# Interface variants of an antibody Fv against an Enterobacterales PRD domain-containing protein

Target sequence: MEQRLQILASANLISAEVHQGMLKVVNKLEQQWGLVIRNSQGQMAITHMANALMRCARGEPVAAMDNELFSEVVESELFERLQMINNDLLSEFSIQIPESEKTYLLSNLYALHLAQAD

Starting Fv: VH: EVQLVQSGAEVKKPGSSVKVSCKASGYPLRKGKYSWVRQAPGQGLEWMGEIIPRFKTTYYAQKFQGRVTITADESTSTAYMELSSLRSEDTAVYYCARKDTIRPRTPDYWGQGTLVTVSS VL: NFMLTQPHSVSESPGKTVTISCTRSSGSIGSNYVQWYQQRPGSAPTTVIYRNSERPSGVPDRFSGSIDSSSNSASLTISGLKTEDEADYYCQSRDGELGSTVFGGGTKLTVL

Structure prediction before any mutation:
Amino acid sequence: MEQRLQILASANLISAEVHQGMLKVVNKLEQQWGLVIRNSQGQMAITHMANALMRCARGEPVAAMDNELFSEVVESELFERLQMINNDLLSEFSIQIPESEKTYLLSNLYALHLAQAD
Amino acid sequence: EVQLVQSGAEVKKPGSSVKVSCKASGYPLRKGKYSWVRQAPGQGLEWMGEIIPRFKTTYYAQKFQGRVTITADESTSTAYMELSSLRSEDTAVYYCARKDTIRPRTPDYWGQGTLVTVSS
Amino acid sequence: NFMLTQPHSVSESPGKTVTISCTRSSGSIGSNYVQWYQQRPGSAPTTVIYRNSERPSGVPDRFSGSIDSSSNSASLTISGLKTEDEADYYCQSRDGELGSTVFGGGTKLTVL
């Protein structure tokens, strides 16, 4: 996790602000929200969020996830919790994240929960 | 109502592989989590692993790590379990089971089971 | 990892009540939902309780489930026992840390 973030920062693929904020995100996910993230799925979620923040900082956000796929996240009983977590993670950054990018961030948190919840 | 229909019984030789299918009808495969559970004659239920097709994520019981492969094909609404390097103690009924990921307040549904006999 | 421990067998007379226990070896029984499955000889398991205490449609209300944090266990209670209740019963829960599913060893219910 942290080593990959350091590699991205050293390669100038993420800014110092994004690097430091993402280290706090890793800590929040484990210590505050109790998610198991030391796996390939967690590493993908962290890397994706870092890249999404950099896209948004450049003014180049991606289009939203397909409506039918994202509607499955919204329909789930987990949705309110996913929004709470996502908002808390994003609070570590001054970069504004549009709703289109949030569709992917929320979907990644959904995947983490499905792996660990009953 | 979802229905899970599994492939038919198989007789296999030691050292070979078996691939059991589980077709989910009346429901998108991506809106479920599919588990594989086996039961040797006179024994209890033993979890082998699972797949979450929407995310293509798999989890395997440590006992089966390296011998089991679980896959899914959304276009045919079918989940698969392949067990390799078969031994006589792998003789069992193999079940698939589905948990709804959107509405977890619904019960799990089980397939009818597939008997795999491993004999010389 | 944790284990779920069930009695190997229980028996009781028709019309009476039986309780099948399911004890979690480590961590809290309340950390993840507990399911109960009934399996008659030669048949696939069917759900009789999910989410600790919920009954699927078609399961009689004489089946009930509960959690007891003090004994770190779940219980399946069957009142008004009928001969058709004779089956194997399994509890099940999730290990969220490993991303794995744990079954109890199963309990053979005999209705005498």

The site on this PRD domain-containing protein is largely helical. An acidic stretch containing E72, E75 and E77 adjoins a hydrophobic patch of L69, Y110, A111, L114 and A115, beyond which the chain ends in A117 and D118. Binder residues are labelled heavy or light, and unlabelled residues belong to the target. Numbering is sequential along each chain rather than following an antibody scheme.

All structures and binding effects described here are computed, not measured. Each variant is made from, and compared with, the best design so far, initially the starting Fv.

## 1. Heavy R54->V and light N32->R

Heavy R54, in CDR-H2, forms a salt bridge with E72 and hydrogen bonds to S107 and the L69 backbone, while light N32, in CDR-L1, grazes Q116. The variant scores far below the start. No reliable pose emerges; valine cannot make the arginine's polar contacts, but either edit may be responsible.

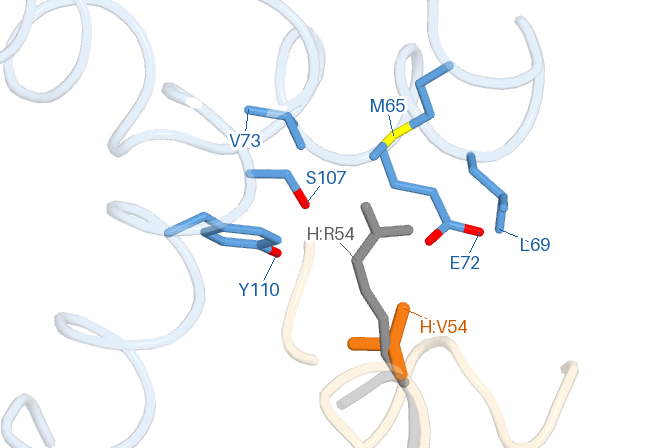
Heavy R54->V near L69, E72 and S107, with the old side chain gray, the new one orange and target residues blue. The close-ups each come from a single predicted structure, whose polar contacts are dashed; only those that persist from model to model count as bonds in the text.

## 2. Heavy R54->F and heavy F55->V

Heavy R54 pairs with E72, and neighbouring heavy F55 lies against Y110, A111 and L114. Replacing both brings a large predicted loss. The binding geometry is uncertain, although losing a salt bridge and shrinking a hydrophobic contact could each contribute.

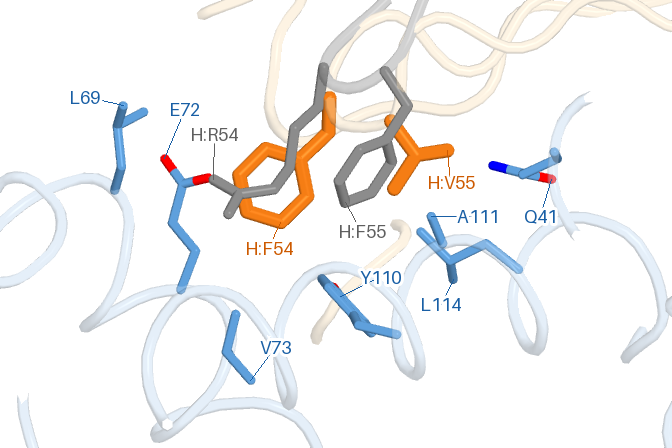
Heavy R54->F and heavy F55->V beside E72, Y110, A111 and L114.

## 3. Heavy K31->R and heavy R54->L

Heavy K31, in CDR-H1, rests against E72, the salt-bridge partner of heavy R54. Computed binding goes up, and both edits are carried forward.

Heavy R31 forms salt bridges with E72 and E75, while heavy L54 settles against L69, E72 and Y110. Heavy T101 and heavy I102 gain contact with S76, and light Q35 with D118, although heavy P104 leaves E77. The pair plausibly divides the work, with arginine handling the charge and leucine covering nonpolar surface.

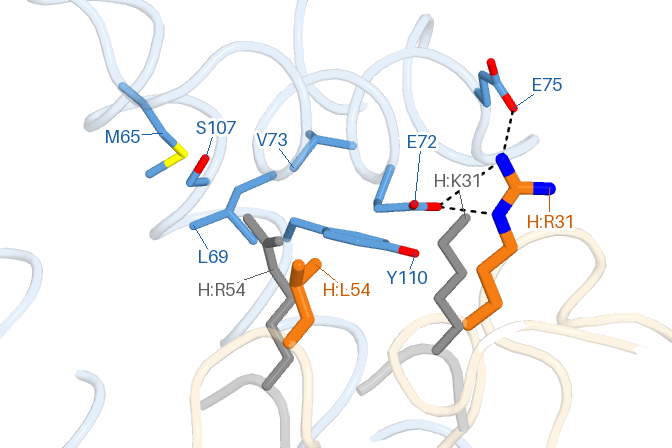
Heavy K31->R and heavy R54->L with L69, E72, E75 and Y110.

## 4. Heavy K33->Y

Heavy K33, in CDR-H1, hydrogen bonds to the backbone of L114 and A117. Tyrosine here is far inferior by the score. The variant cannot be placed reliably; lysine probably suits the exposed carbonyls at this helix end better than a bulky, neutral ring.

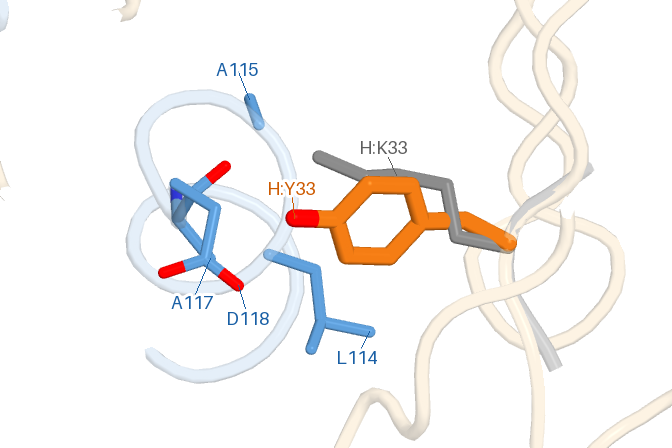
Heavy K33->Y beside L114, A117 and D118.

## 5. Light R94->I and light E97->Y

In CDR-L3, light R94 hydrogen bonds to the A115 backbone and touches Q116 and D118, while light E97 brushes V36. Computed binding goes down sharply, with no dependable pose. Isoleucine's side chain cannot donate that hydrogen bond, though the tyrosine may also matter.

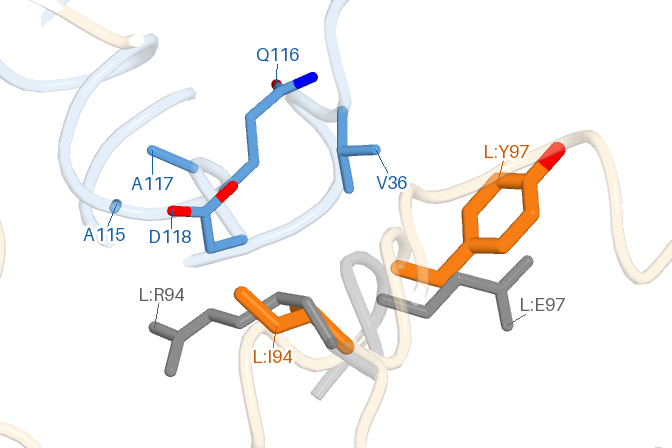
Light R94->I and light E97->Y near V36, A115 and D118.

## 6. Heavy F55->T

The heavy F55 ring covers S107, Y110 and A111. This single edit produces a large predicted loss. The Fv adopts a different pose, with heavy T55 against R81, suggesting that a small polar side chain cannot anchor CDR-H2 on the hydrophobic patch.

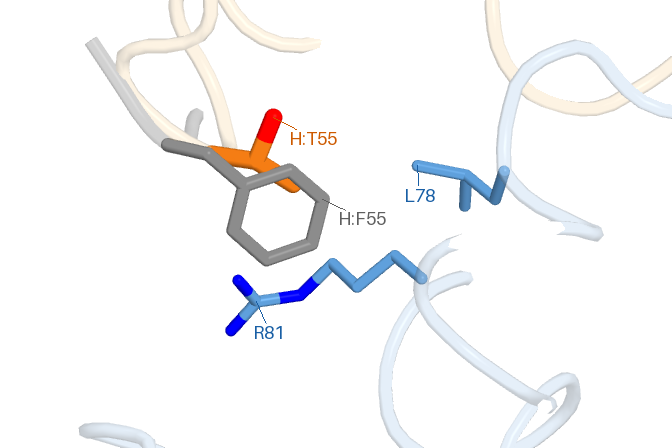
Heavy F55->T with L78 and R81.

## 7. Heavy R30->N and heavy K33->R

Within CDR-H1, heavy R30 forms a salt bridge with E72, and heavy K33 holds the backbone of L114 and A117. The variant scores far below the best design so far. Its contacts are unresolved: asparagine removes a charge, and arginine may fit the lysine's site poorly despite remaining positive.

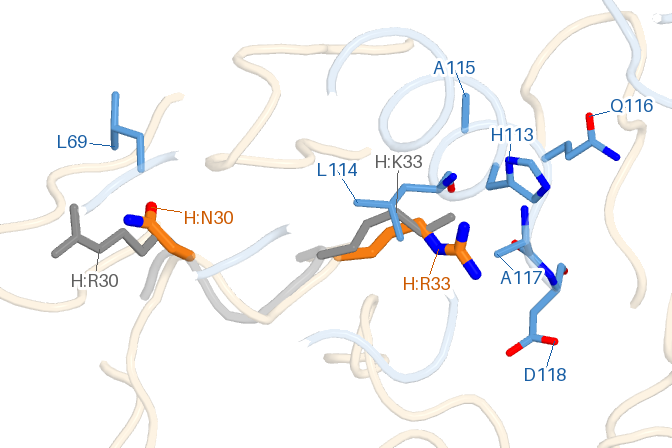
Heavy R30->N and heavy K33->R with L69, L114 and A117.

## 8. Heavy R31->G and heavy K99->I

Heavy R31 pairs with E72 and E75, and heavy K99, in CDR-H3, with D118. The predicted loss is large. No trustworthy complex results, perhaps because positive charge disappears from two acidic parts of the site at once.

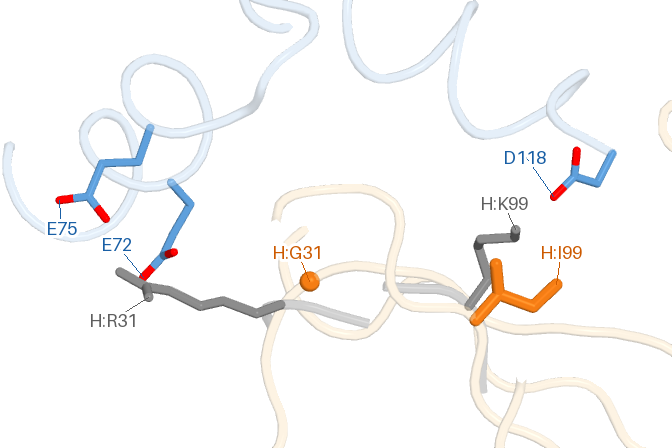
Heavy R31->G and heavy K99->I near E72, E75 and D118.

## 9. Heavy I102->R and heavy R105->E

In CDR-H3, heavy I102 touches E75 and S76 and shares a backbone hydrogen bond with E77, whereas heavy R105 has no lasting target contact. The variant is superior by the score and becomes the best design so far.

Heavy R102 keeps the isoleucine's contacts and adds a salt bridge to E72, while heavy K99 reaches A117. Heavy R31 loses its bridge to E75, and heavy T101 its hydrogen bond to S76. The new charge pairing may outweigh these losses and the repulsion between heavy E105 and nearby E77, but this variant does not separate the edits.

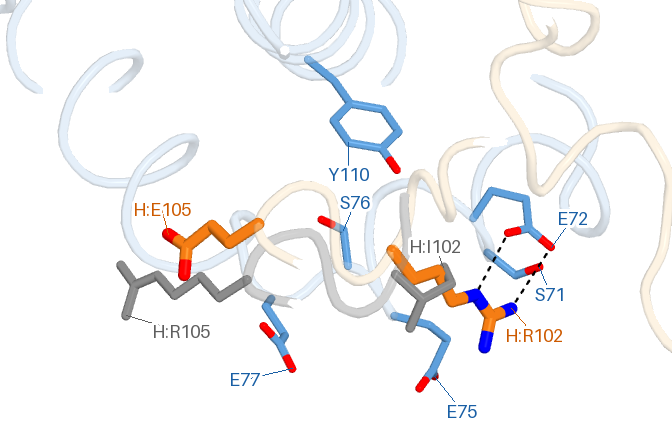
Heavy I102->R and heavy R105->E beside E72, E75, S76 and E77.

## 10. Heavy R102->V

Heavy R102 bridges to E72 and runs along E75, S76 and E77. With valine, computed binding goes down steeply, and the pose becomes uncertain. Arginine's charge and reach therefore seem important, at least alongside heavy E105, since earlier designs without that glutamate accommodate isoleucine.

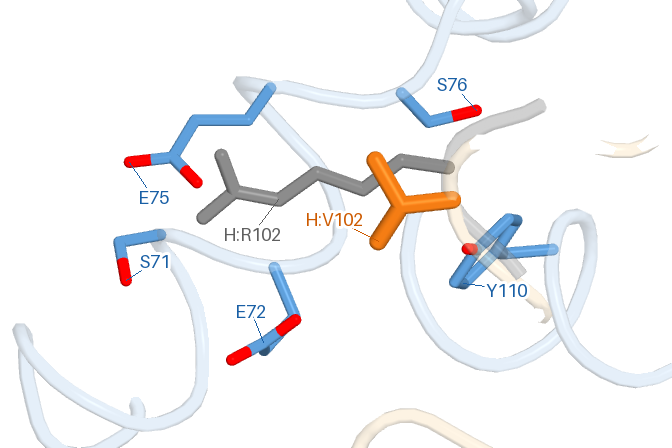
Heavy R102->V near E72, E75 and S76.

## 11. Heavy R103->L and light R94->I

Heavy R103, in CDR-H3, leans on E77, while light R94 engages Q116 and the A115 backbone. By the score, the variant is far inferior, and it lacks a credible pose. Light R94->I again accompanies a loss, which suggests that the arginine matters, although the edit never appears alone.

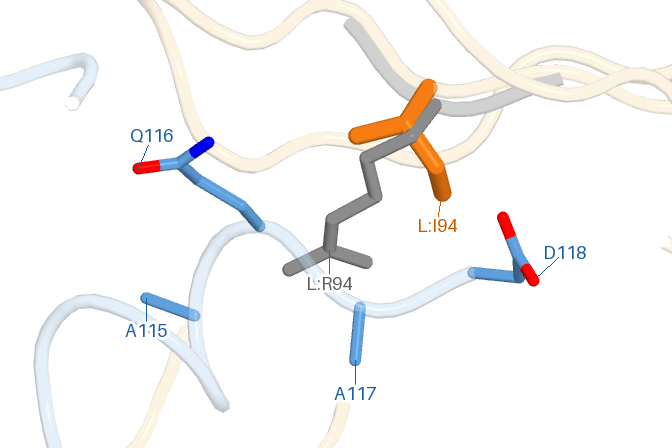
Light R94->I beside A115, Q116 and D118.

## 12. Heavy F55->L and light Y33->T

Heavy F55 spans S107, Y110 and A111, and light Y33, in CDR-L1, only skims D118. The variant scores below the best design so far. Heavy L55 retains only A111, light T33 hydrogen bonds to D118, and heavy R31 loses E72. The added hydrogen bond apparently cannot offset the lost packing and salt bridge.

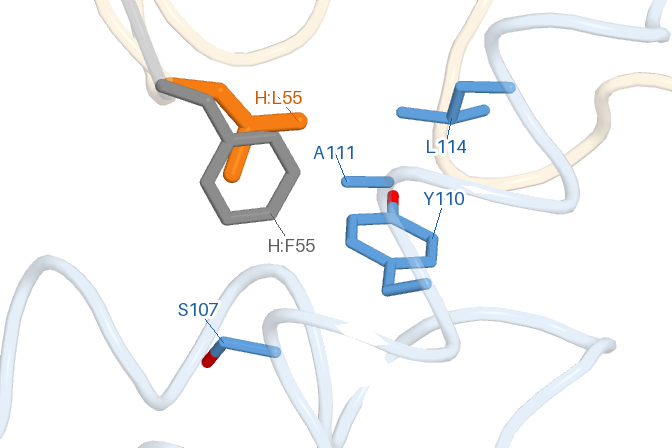
Heavy F55->L with S107, Y110, A111 and L114.

## 13. Heavy K33->G and heavy K99->H

Heavy K33 bonds to the backbone of L114 and A117, and heavy K99 lies against A117 and D118. A large predicted loss follows, without a well-defined pose. Neither replacement is likely to supply the positive charge that suits the target's acidic tail.

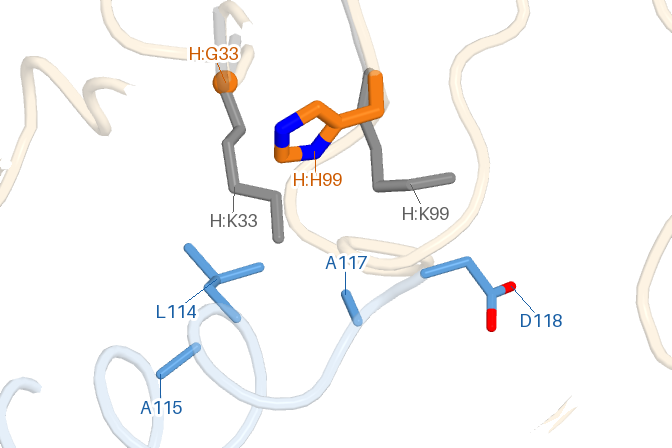
Heavy K33->G and heavy K99->H near L114, A117 and D118.

## 14. Heavy L54->Y and heavy R102->Y

Heavy L54 contacts L69, E72 and Y110, while heavy R102 pairs with E72 and touches E75 through E77. The tyrosine pair scores far below the best design so far. With the placement unresolved, crowding and loss of the salt bridge are both possible causes.

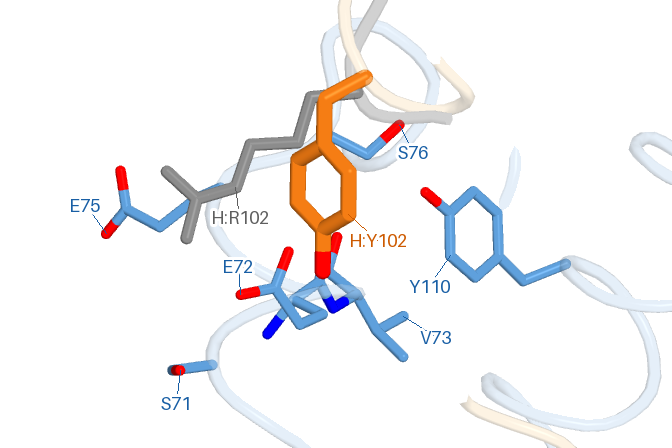
Heavy R102->Y beside E72, E75 and S76.

## 15. Light G99->L

Light G99, in CDR-L3, makes no persistent contact with the target. Leucine brings a predicted gain and is retained. It nestles against N39 and A115, and heavy Y59 gains a hydrogen bond to Q41. The side chain probably fills space that glycine leaves empty beside the hydrophobic patch.

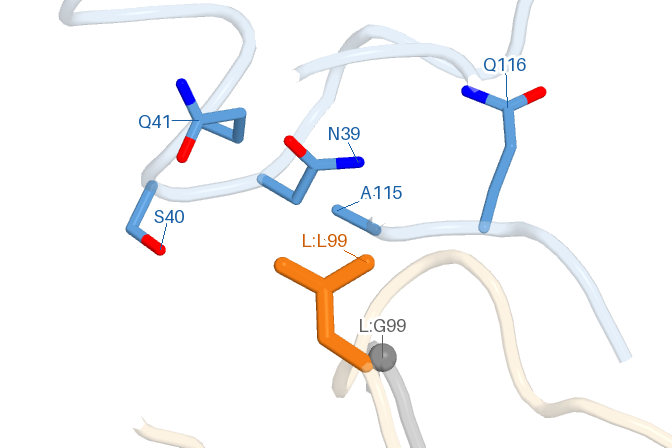
Light G99->L with N39, Q41 and A115.

## The overall best design and the target's preferences

The best design is variant 15, which scores far above the start and has a confidently predicted interface. It carries heavy K31->R, heavy R54->L, heavy I102->R, heavy R105->E and light G99->L.

Final Fv: VH: EVQLVQSGAEVKKPGSSVKVSCKASGYPLRRGKYSWVRQAPGQGLEWMGEIIPLFKTTYYAQKFQGRVTITADESTSTAYMELSSLRSEDTAVYYCARKDTRRPETPDYWGQGTLVTVSS VL: NFMLTQPHSVSESPGKTVTISCTRSSGSIGSNYVQWYQQRPGSAPTTVIYRNSERPSGVPDRFSGSIDSSSNSASLTISGLKTEDEADYYCQSRDGELLSTVFGGGTKLTVL

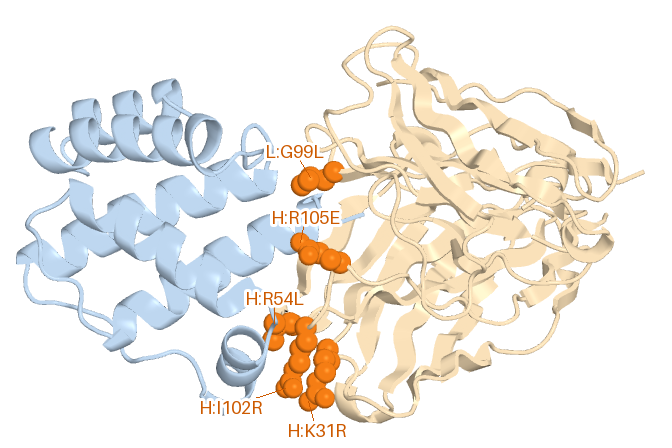
The final complex, with the target pale blue, the binder pale orange and side chains differing from the start as orange spheres.

Along the acidic stretch, the predictions favor long, positive side chains, with heavy R30, heavy R31 and heavy R102 converging on E72. Over the hydrophobic patch, they favor an aromatic ring at heavy F55, supported by aliphatic heavy I52, heavy L54 and light L99. Near the target's tail, they favor basic residues: heavy K33 and light R94 donate hydrogen bonds to its backbone, and heavy K99 lies against D118.

The clearest things to avoid, judging from single edits, are tyrosine in place of heavy K33, threonine in place of heavy F55 and valine in place of heavy R102. Paired edits argue more tentatively against removing the other basic contacts.